Client: The target is an ArnR1-like winged helix-turn-helix domain-containing protein from unclassified Nitrososphaerota.

Target sequence: MSAAYGTNLMSSVMEGKTISRKVNFRCKHEILRDILGYVKEQPRIKTHIMHHCNLSYTMLSFYLQLCIGMGLLVWDLSNSGALRITESGHRLFQVLMMLKGGM

Starting minibinder: NEERNRKIESYLNELKESIDRFQRRTKREVRRYLRKEERGEEVSDAELRNVELKVELVKFLKEFLADLEERFEEFIRSQ

Predicted structure:
């Protein structure tokens, strides 16, 4: 790996404001709302989340890492392979629902 | 309505702090990666991909928060 690549990686993380990613047909708010709403009802395995939310494997991986990294979802210890919503996830879901008309 | 708006605003502040913490954690992981490279240590493809993913998640979260704050301002104006 070149030193220039490592420098670019650090700059990207420090800025947090690089060129935005393309969004194809659903905004990120709708996707996240769908995931949280589905898992809110009961713990769900990854493949069920993928199919319910109409996500590619790549998008599923991205959004689940996001949800886990932010503490919105956690692995359900009593149900191996399933994800459970946290209090933080529930609160975000409610805010997304309240602001839905503007999104 | 005023109470609802205060709750949303409070949550957005909490979310901002959570994103800042995630960004700080990600920065530490990037530093760890950079130190390995400086020492000539091997870094697995999986470790590199994980660091790259987290950098992309930081970018996403910053944009997501900005969009959400803008929508909240519009929500306030529409009341």
């Amino acid at each position: 790996m070149s030193a220039a690549y490592g420098t670019n990686l650090m700059s990207s993380v420090m800025e947090g404001k690089t060129i935005s990613r393309k969004v194809n047909f659903r905004c990120k708010h709708e996707i996240l709302r769908d995931i949280l709403g589905y898992v809110k009802e009961q713990p769900r395995i990854k493949t069920h989340i993928m199919h319910h939310c109409n996500l590619s494997y790549t998008m599923l991986s991205f959004y689940l890492q996001l949800c886990i990294g932010m503490g919105l979802l956690v692995w359900d210890l009593s149900n191996s392979g399933a994800l459970r919503i946290t209090e933080s996830g529930h609160r975000l879901f409610q805010v997304l629902m309240m602001l839905k008309g503007g999104m | 309505n005023e109470e609802r708006n205060r709750k949303i605003e409070s949550y957005l502040n909490e979310l901002k702090e959570s994103i800042d913490r995630f960004q700080r954690r990600t920065k530490r992981e990037v530093r760890r990666y950079l130190r390995k490279e400086e020492r000539g240590e091997e870094v697995s493809d999986a470790e590199l991909r994980n660091v790259e993913l987290k950098v992309e998640l930081v970018k996403f979260l910053k944009e997501f928060l900005a969009d959400l704050e803008e929508r909240f301002e519009e929500f306030i104006r529409s009341q």

Consultant: Every structure here is modelled, and every verdict on binding is a prediction drawn from those models rather than a measurement.

Client: What does E63N do to the binder?

Consultant: It is expected to leave affinity about the same. Binder Glu63 forms a salt bridge with target Lys28, while neutral asparagine finds no steady partner, so that charge pair appears dispensable. The starting design remains the baseline.

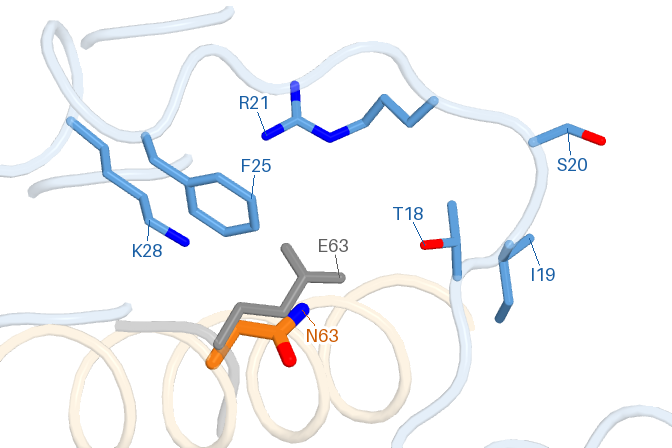
E63N, with the old side chain gray, the new one orange, and target residues including Phe25 and Lys28 blue. Throughout, dashed lines are the polar contacts of just the one model drawn; the description keeps to bonds found in a majority of the models.

Client: How about R31T, L34Y and L68V together?

Consultant: They are expected to hurt, so the baseline stays. The original side chains rest against target Met10, Gly6 and His29, respectively. The variant cannot be placed reliably on the target, which leaves no new contacts to explain the loss.

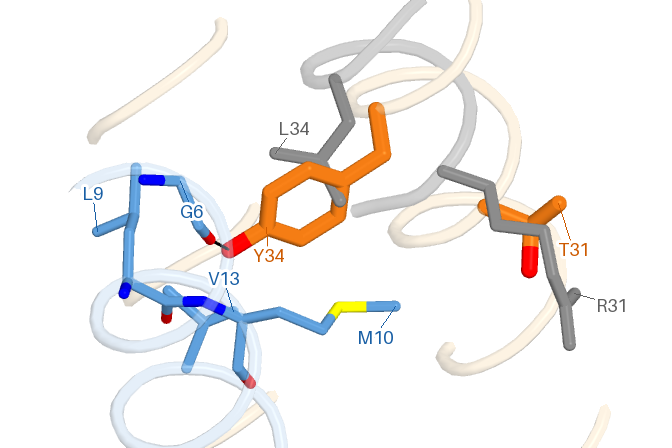
L34Y and R31T near target Gly6, Leu9, Met10 and Val13.

Client: And Y11T?

Consultant: This substitution is expected to enhance affinity greatly, and it becomes the baseline. Tyr11, in the binder's first helix, lies against target Arg91, Leu92 and Val95; threonine keeps Arg91 and Val95. Binder Ile8 now reaches target Val95 and Leu99, and binder Glu14 hydrogen-bonds to target Ser88. Removing the bulky ring may let the helix settle more snugly.

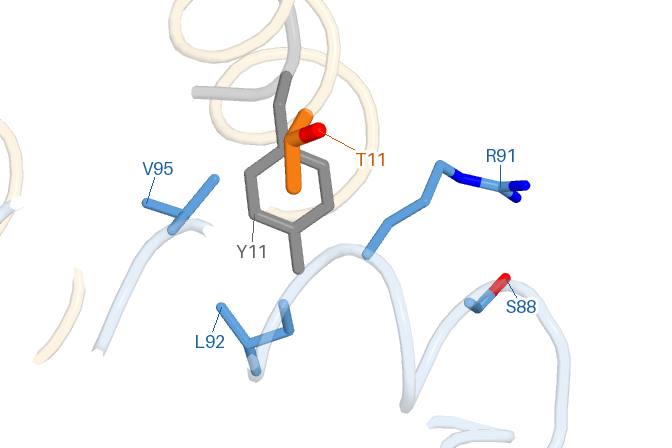
Y11T beside target Ser88, Arg91, Leu92 and Val95.

Client: What happens with S18K, F22Y and F60Y?

Consultant: The trio is expected to help and is carried forward. Like serine, binder Lys18 touches target Met70, but its longer reach adds hydrogen bonds to that residue's backbone and to target Ser88. Binder Tyr22 only grazes the target, as phenylalanine does. In the second helix, Tyr60 keeps the ring's contacts with target Lys28, Phe62, Tyr63 and Leu66 and adds a hydrogen bond to the Lys28 backbone. The new bonds may contribute, but no single substitution can take the credit.

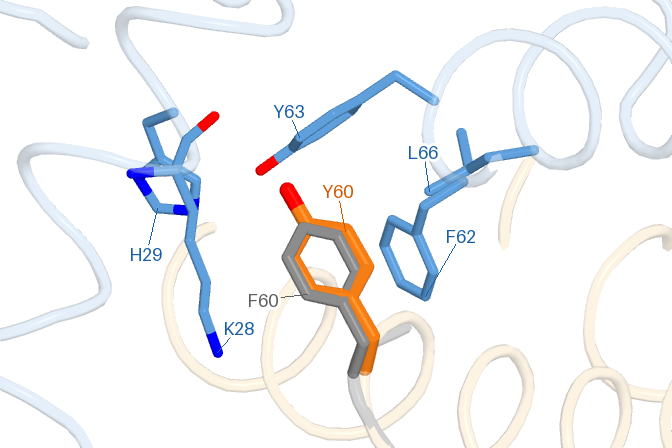
F60Y among target Lys28, His29, Phe62, Tyr63 and Leu66.

Client: What of E37Y, L61P and E63S?

Consultant: Expect these to hurt badly; the baseline holds. Binder Tyr37 adds backbone hydrogen bonds to target Met1 and Ser2, but binder Ser63 loses glutamate's bond to target Thr18. Binder Leu61 nestles against target Leu66 and Met70, whereas proline only brushes Leu66. Proline also disrupts helices, making it the likeliest, though unproven, cause.

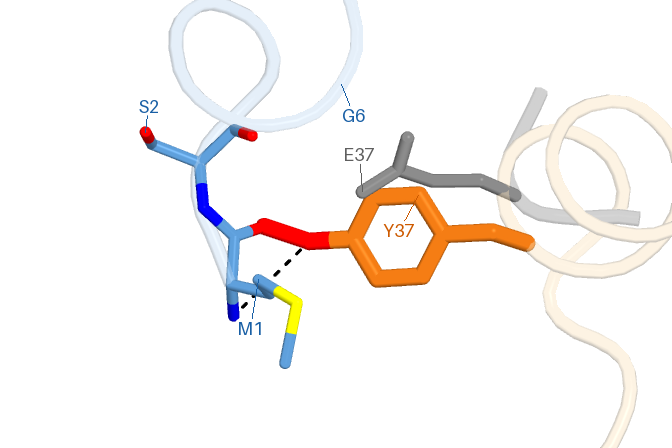
E37Y near target Met1, Ser2 and Gly6.

Client: How does a variant with Y60Q, D67L and R71V fare?

Consultant: It is expected to reduce affinity sharply and is set aside. In the baseline, binder Tyr60 sits among aromatic and aliphatic groups, while binder Asp67 and Arg71 both hydrogen-bond to target His29. No dependable bound arrangement emerges for the variant. Losing the ring and both polar partners together may be too much.

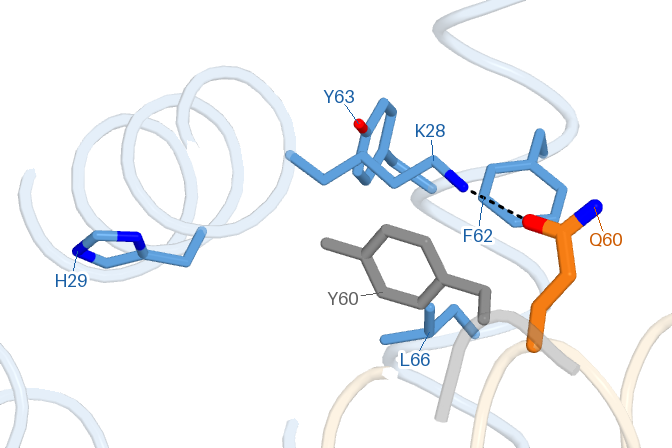
Y60Q with target Lys28, His29, Phe62, Tyr63 and Leu66.

Client: What about K59G with E63D?

Consultant: No real change in affinity is expected, so the baseline stands. Lysine and glycine at binder position 59 both just skim the target loop around Gly16. The shorter Asp63 loses the hydrogen bond to target Thr18 but still touches target Phe25, suggesting that bond matters little.

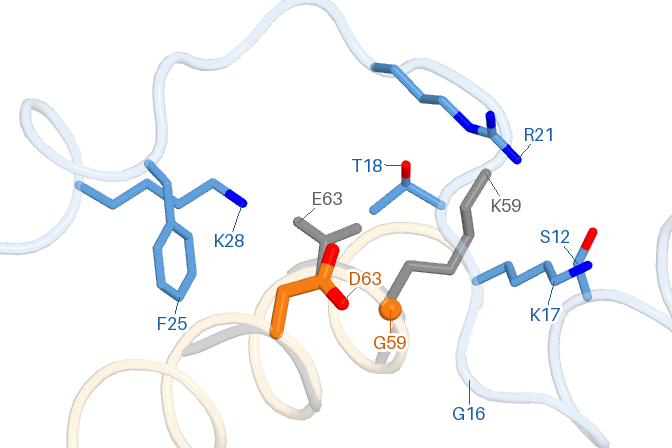
E63D and K59G near target Gly16, Lys17, Thr18 and Phe25.

Client: And L34F with E52D?

Consultant: The pair is expected neither to help nor to hurt, and is not kept. Binder Leu34 touches target Gly6 and Met10, and binder Glu52 hydrogen-bonds to target Tyr5. Neither replacement holds a steady contact, so this end of the interface seems forgiving.

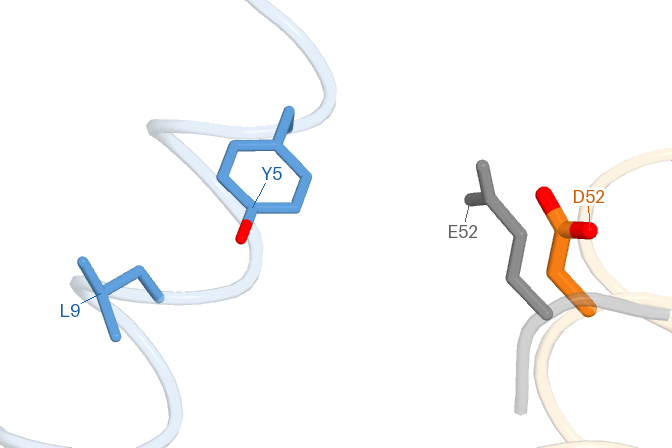
E52D beside target Tyr5 and Leu9.

Client: What comes of K27N, E63S and F64Y?

Consultant: Predicted affinity hardly moves, and neither does the baseline. Binder Asn27 loosens lysine's hold on target Val13 and Met14, while binder Ser63 hydrogen-bonds to target Lys28 instead of Thr18. Binder Tyr64 keeps target His29 and Leu32 but trades Leu96 for Lys28. These shifts may be minor or may offset each other.

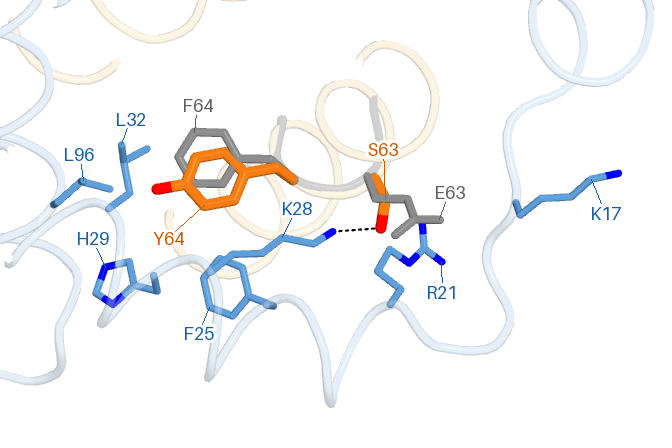
F64Y and E63S near target Phe25, Lys28, His29, Leu32 and Leu96.

Client: How about L57I and F64L?

Consultant: Together they are expected to enhance affinity, giving a new baseline. Binder Ile57 meets the same target residues as leucine: Phe62, Gln65 and Leu66. Binder Leu64 keeps target His29 but gives up Leu32 and Leu96. Elsewhere, binder Leu15 gains target Leu92 and binder Asn50 hydrogen-bonds to target Gln65, although binder Lys18 loses target Ser88. The helices may seat better, but the two substitutions' shares are unknown.

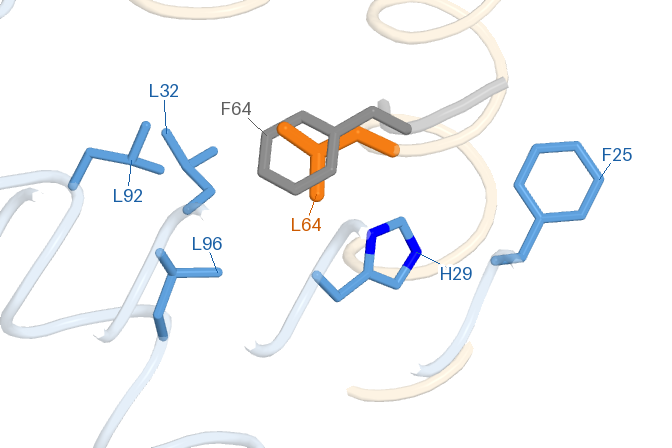
F64L among target Phe25, His29, Leu32, Leu92 and Leu96.

Client: What do L15M and N50D do?

Consultant: Their expected effect is negligible, so they are dropped. Binder Met15 touches target Leu92 more lightly than leucine, and binder Asp50 loses the hydrogen bond to target Gln65. Binder Lys18 regains target Ser88, which may compensate.

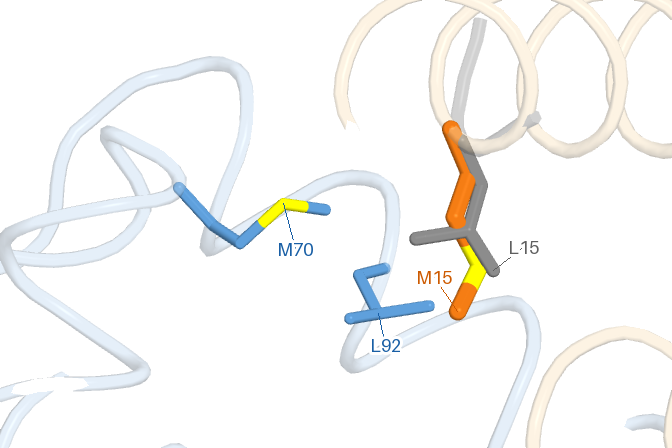
L15M beside target Met70 and Leu92.

Client: And I57W with E63I?

Consultant: This variant is expected to hurt severely, leaving the baseline in place. Both new side chains keep their predecessors' partners: target Phe62, Gln65 and Leu66 for Trp57, and target Phe25 for Ile63. However, binder Leu15, Ile19 and Tyr22 lose their contacts with target Leu92, Met70 and Gly69. Bulky tryptophan may wedge the first helix away, though a contribution from Ile63 cannot be excluded.

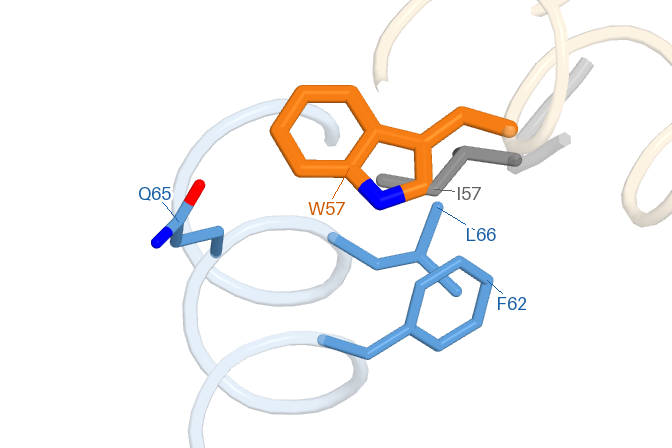
I57W against target Phe62, Gln65 and Leu66.

Client: What if Y60F is made alone?

Consultant: Affinity is expected to stay level, and the baseline keeps tyrosine. Phenylalanine loses the hydrogen bonds to target His29 and the Lys28 backbone, but still fits against target Lys28, Leu32, Phe62, Tyr63 and Leu66. The ring therefore seems to matter more than the hydroxyl, hinting that the earlier three-substitution gain comes from position 18 or 22.

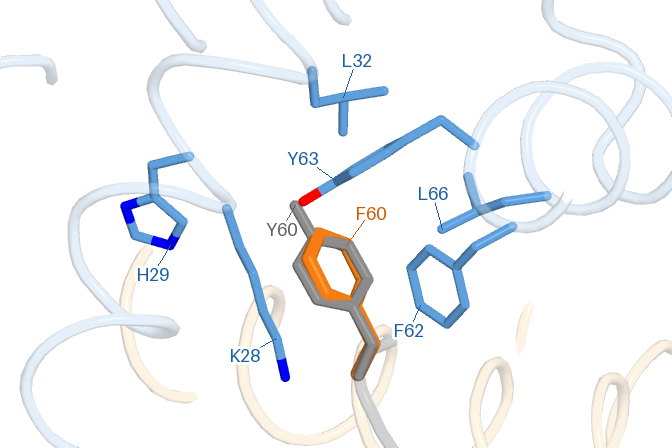
Y60F among target Lys28, His29, Leu32, Phe62, Tyr63 and Leu66.

Client: How do V30Y and Y33I fare?

Consultant: They are expected to make little difference and are not adopted. Both binder positions lose target Leu9, with Tyr30 retaining target Met10 and Ile33 making no lasting contact. Covering Leu9 from here appears optional.

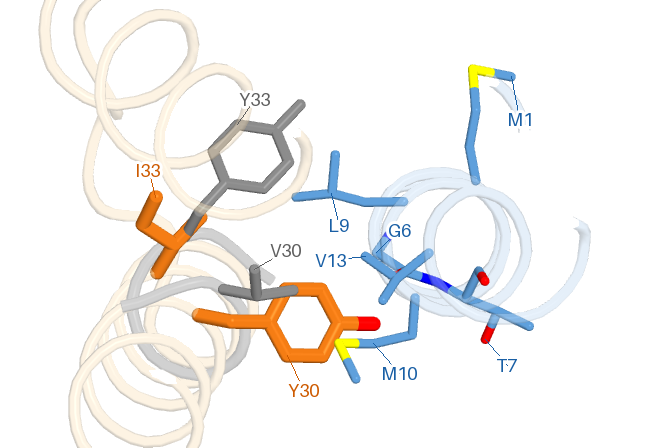
V30Y and Y33I near target Gly6, Leu9, Met10 and Val13.

Client: What about K59A?

Consultant: The prediction is essentially unchanged affinity, with the same baseline. Binder Lys59 touches target Gly16, while alanine meets the neighboring Lys17 and Thr18. As with glycine, this loop seems to need neither length nor charge here.

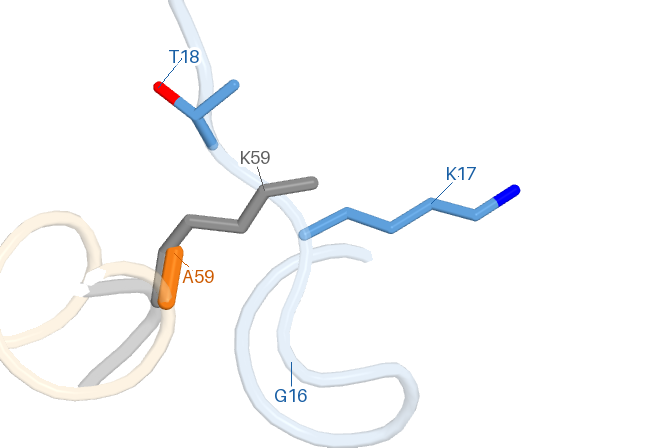
K59A beside target Gly16, Lys17 and Thr18.

Client: And E56M?

Consultant: It is expected to be neutral and is left out. Glutamate and methionine both merely graze target Phe62, so the added hydrophobicity probably finds little to bury.

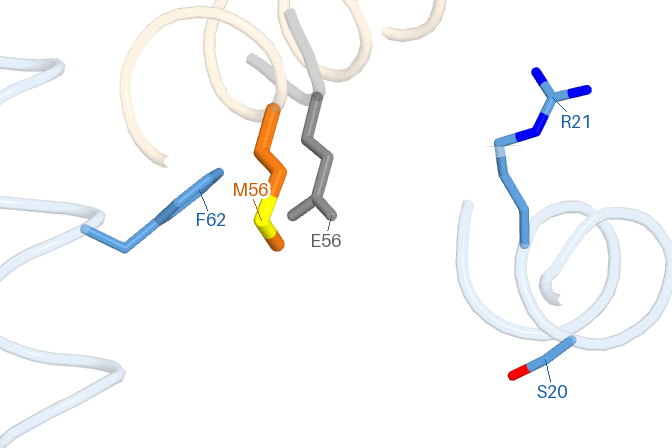
E56M near target Ser20, Arg21 and Phe62.

Client: What follows from I19M and E52K?

Consultant: Neither help nor harm is expected, so the baseline stays. Binder Met19 touches target Met70 more faintly than isoleucine. Binder Lys52 still hydrogen-bonds to target Tyr5 despite the reversed charge, plausibly because a tyrosine hydroxyl can both donate and accept.

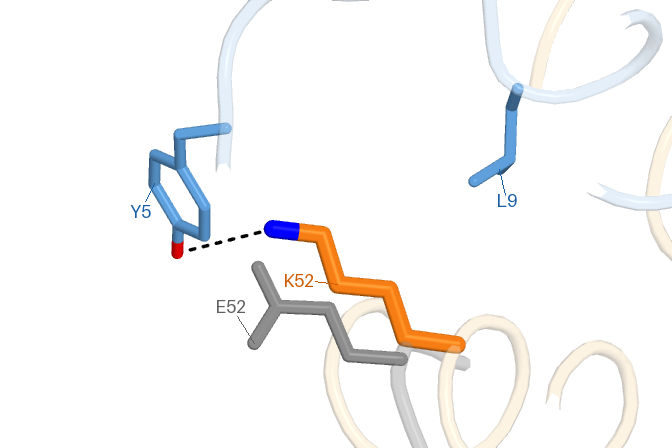
E52K beside target Tyr5 and Leu9.

Client: Which design is best overall?

Consultant: The one carrying Y11T, S18K, F22Y, F60Y, L57I and F64L. It is expected to bind far better than the starting design, and its interface is modelled with confidence.

Its sequence: NEERNRKIESTLNELKEKIDRYQRRTKREVRRYLRKEERGEEVSDAELRNVELKVEIVKYLKELLADLEERFEEFIRSQ

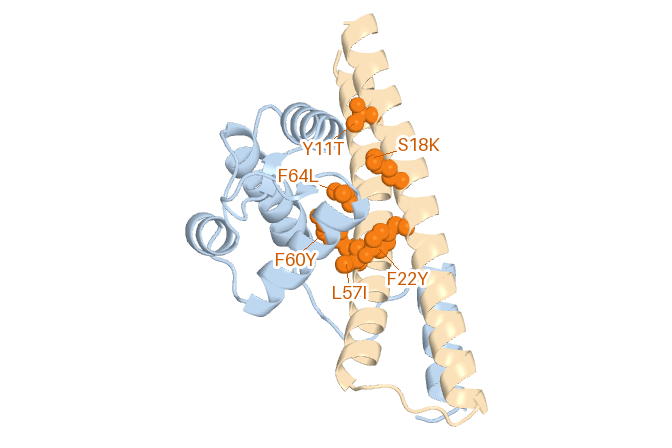
The whole final complex, with the target pale blue, the binder pale orange and the side chains that differ from the start as orange spheres.

Client: What does this target want from a binder?

Consultant: The predictions favor two intact helices with closely fitting side chains. On the binder's first helix, the clearest preference is small threonine over tyrosine at position 11, with Ile8 covering target Val95, Met98 and Leu99. Lys18 and Tyr22, facing target Met70, are favored as part of a group.

On the second helix, the predictions favor an aromatic ring at 60 and medium aliphatic residues at 57 and 61, around target Phe62 and Leu66. Leucine at 64 and a hydrogen-bonding residue at 67 meet target His29. Binder positions 30, 33, 52, 56 and 59 look tolerant, and 63 accepts several polar residues.

The changes to avoid, each seen only in combination, are proline at 61, tryptophan at 57 with isoleucine at 63, the R31T, L34Y and L68V set, and removing the ring at 60 along with the polar side chains at 67 and 71.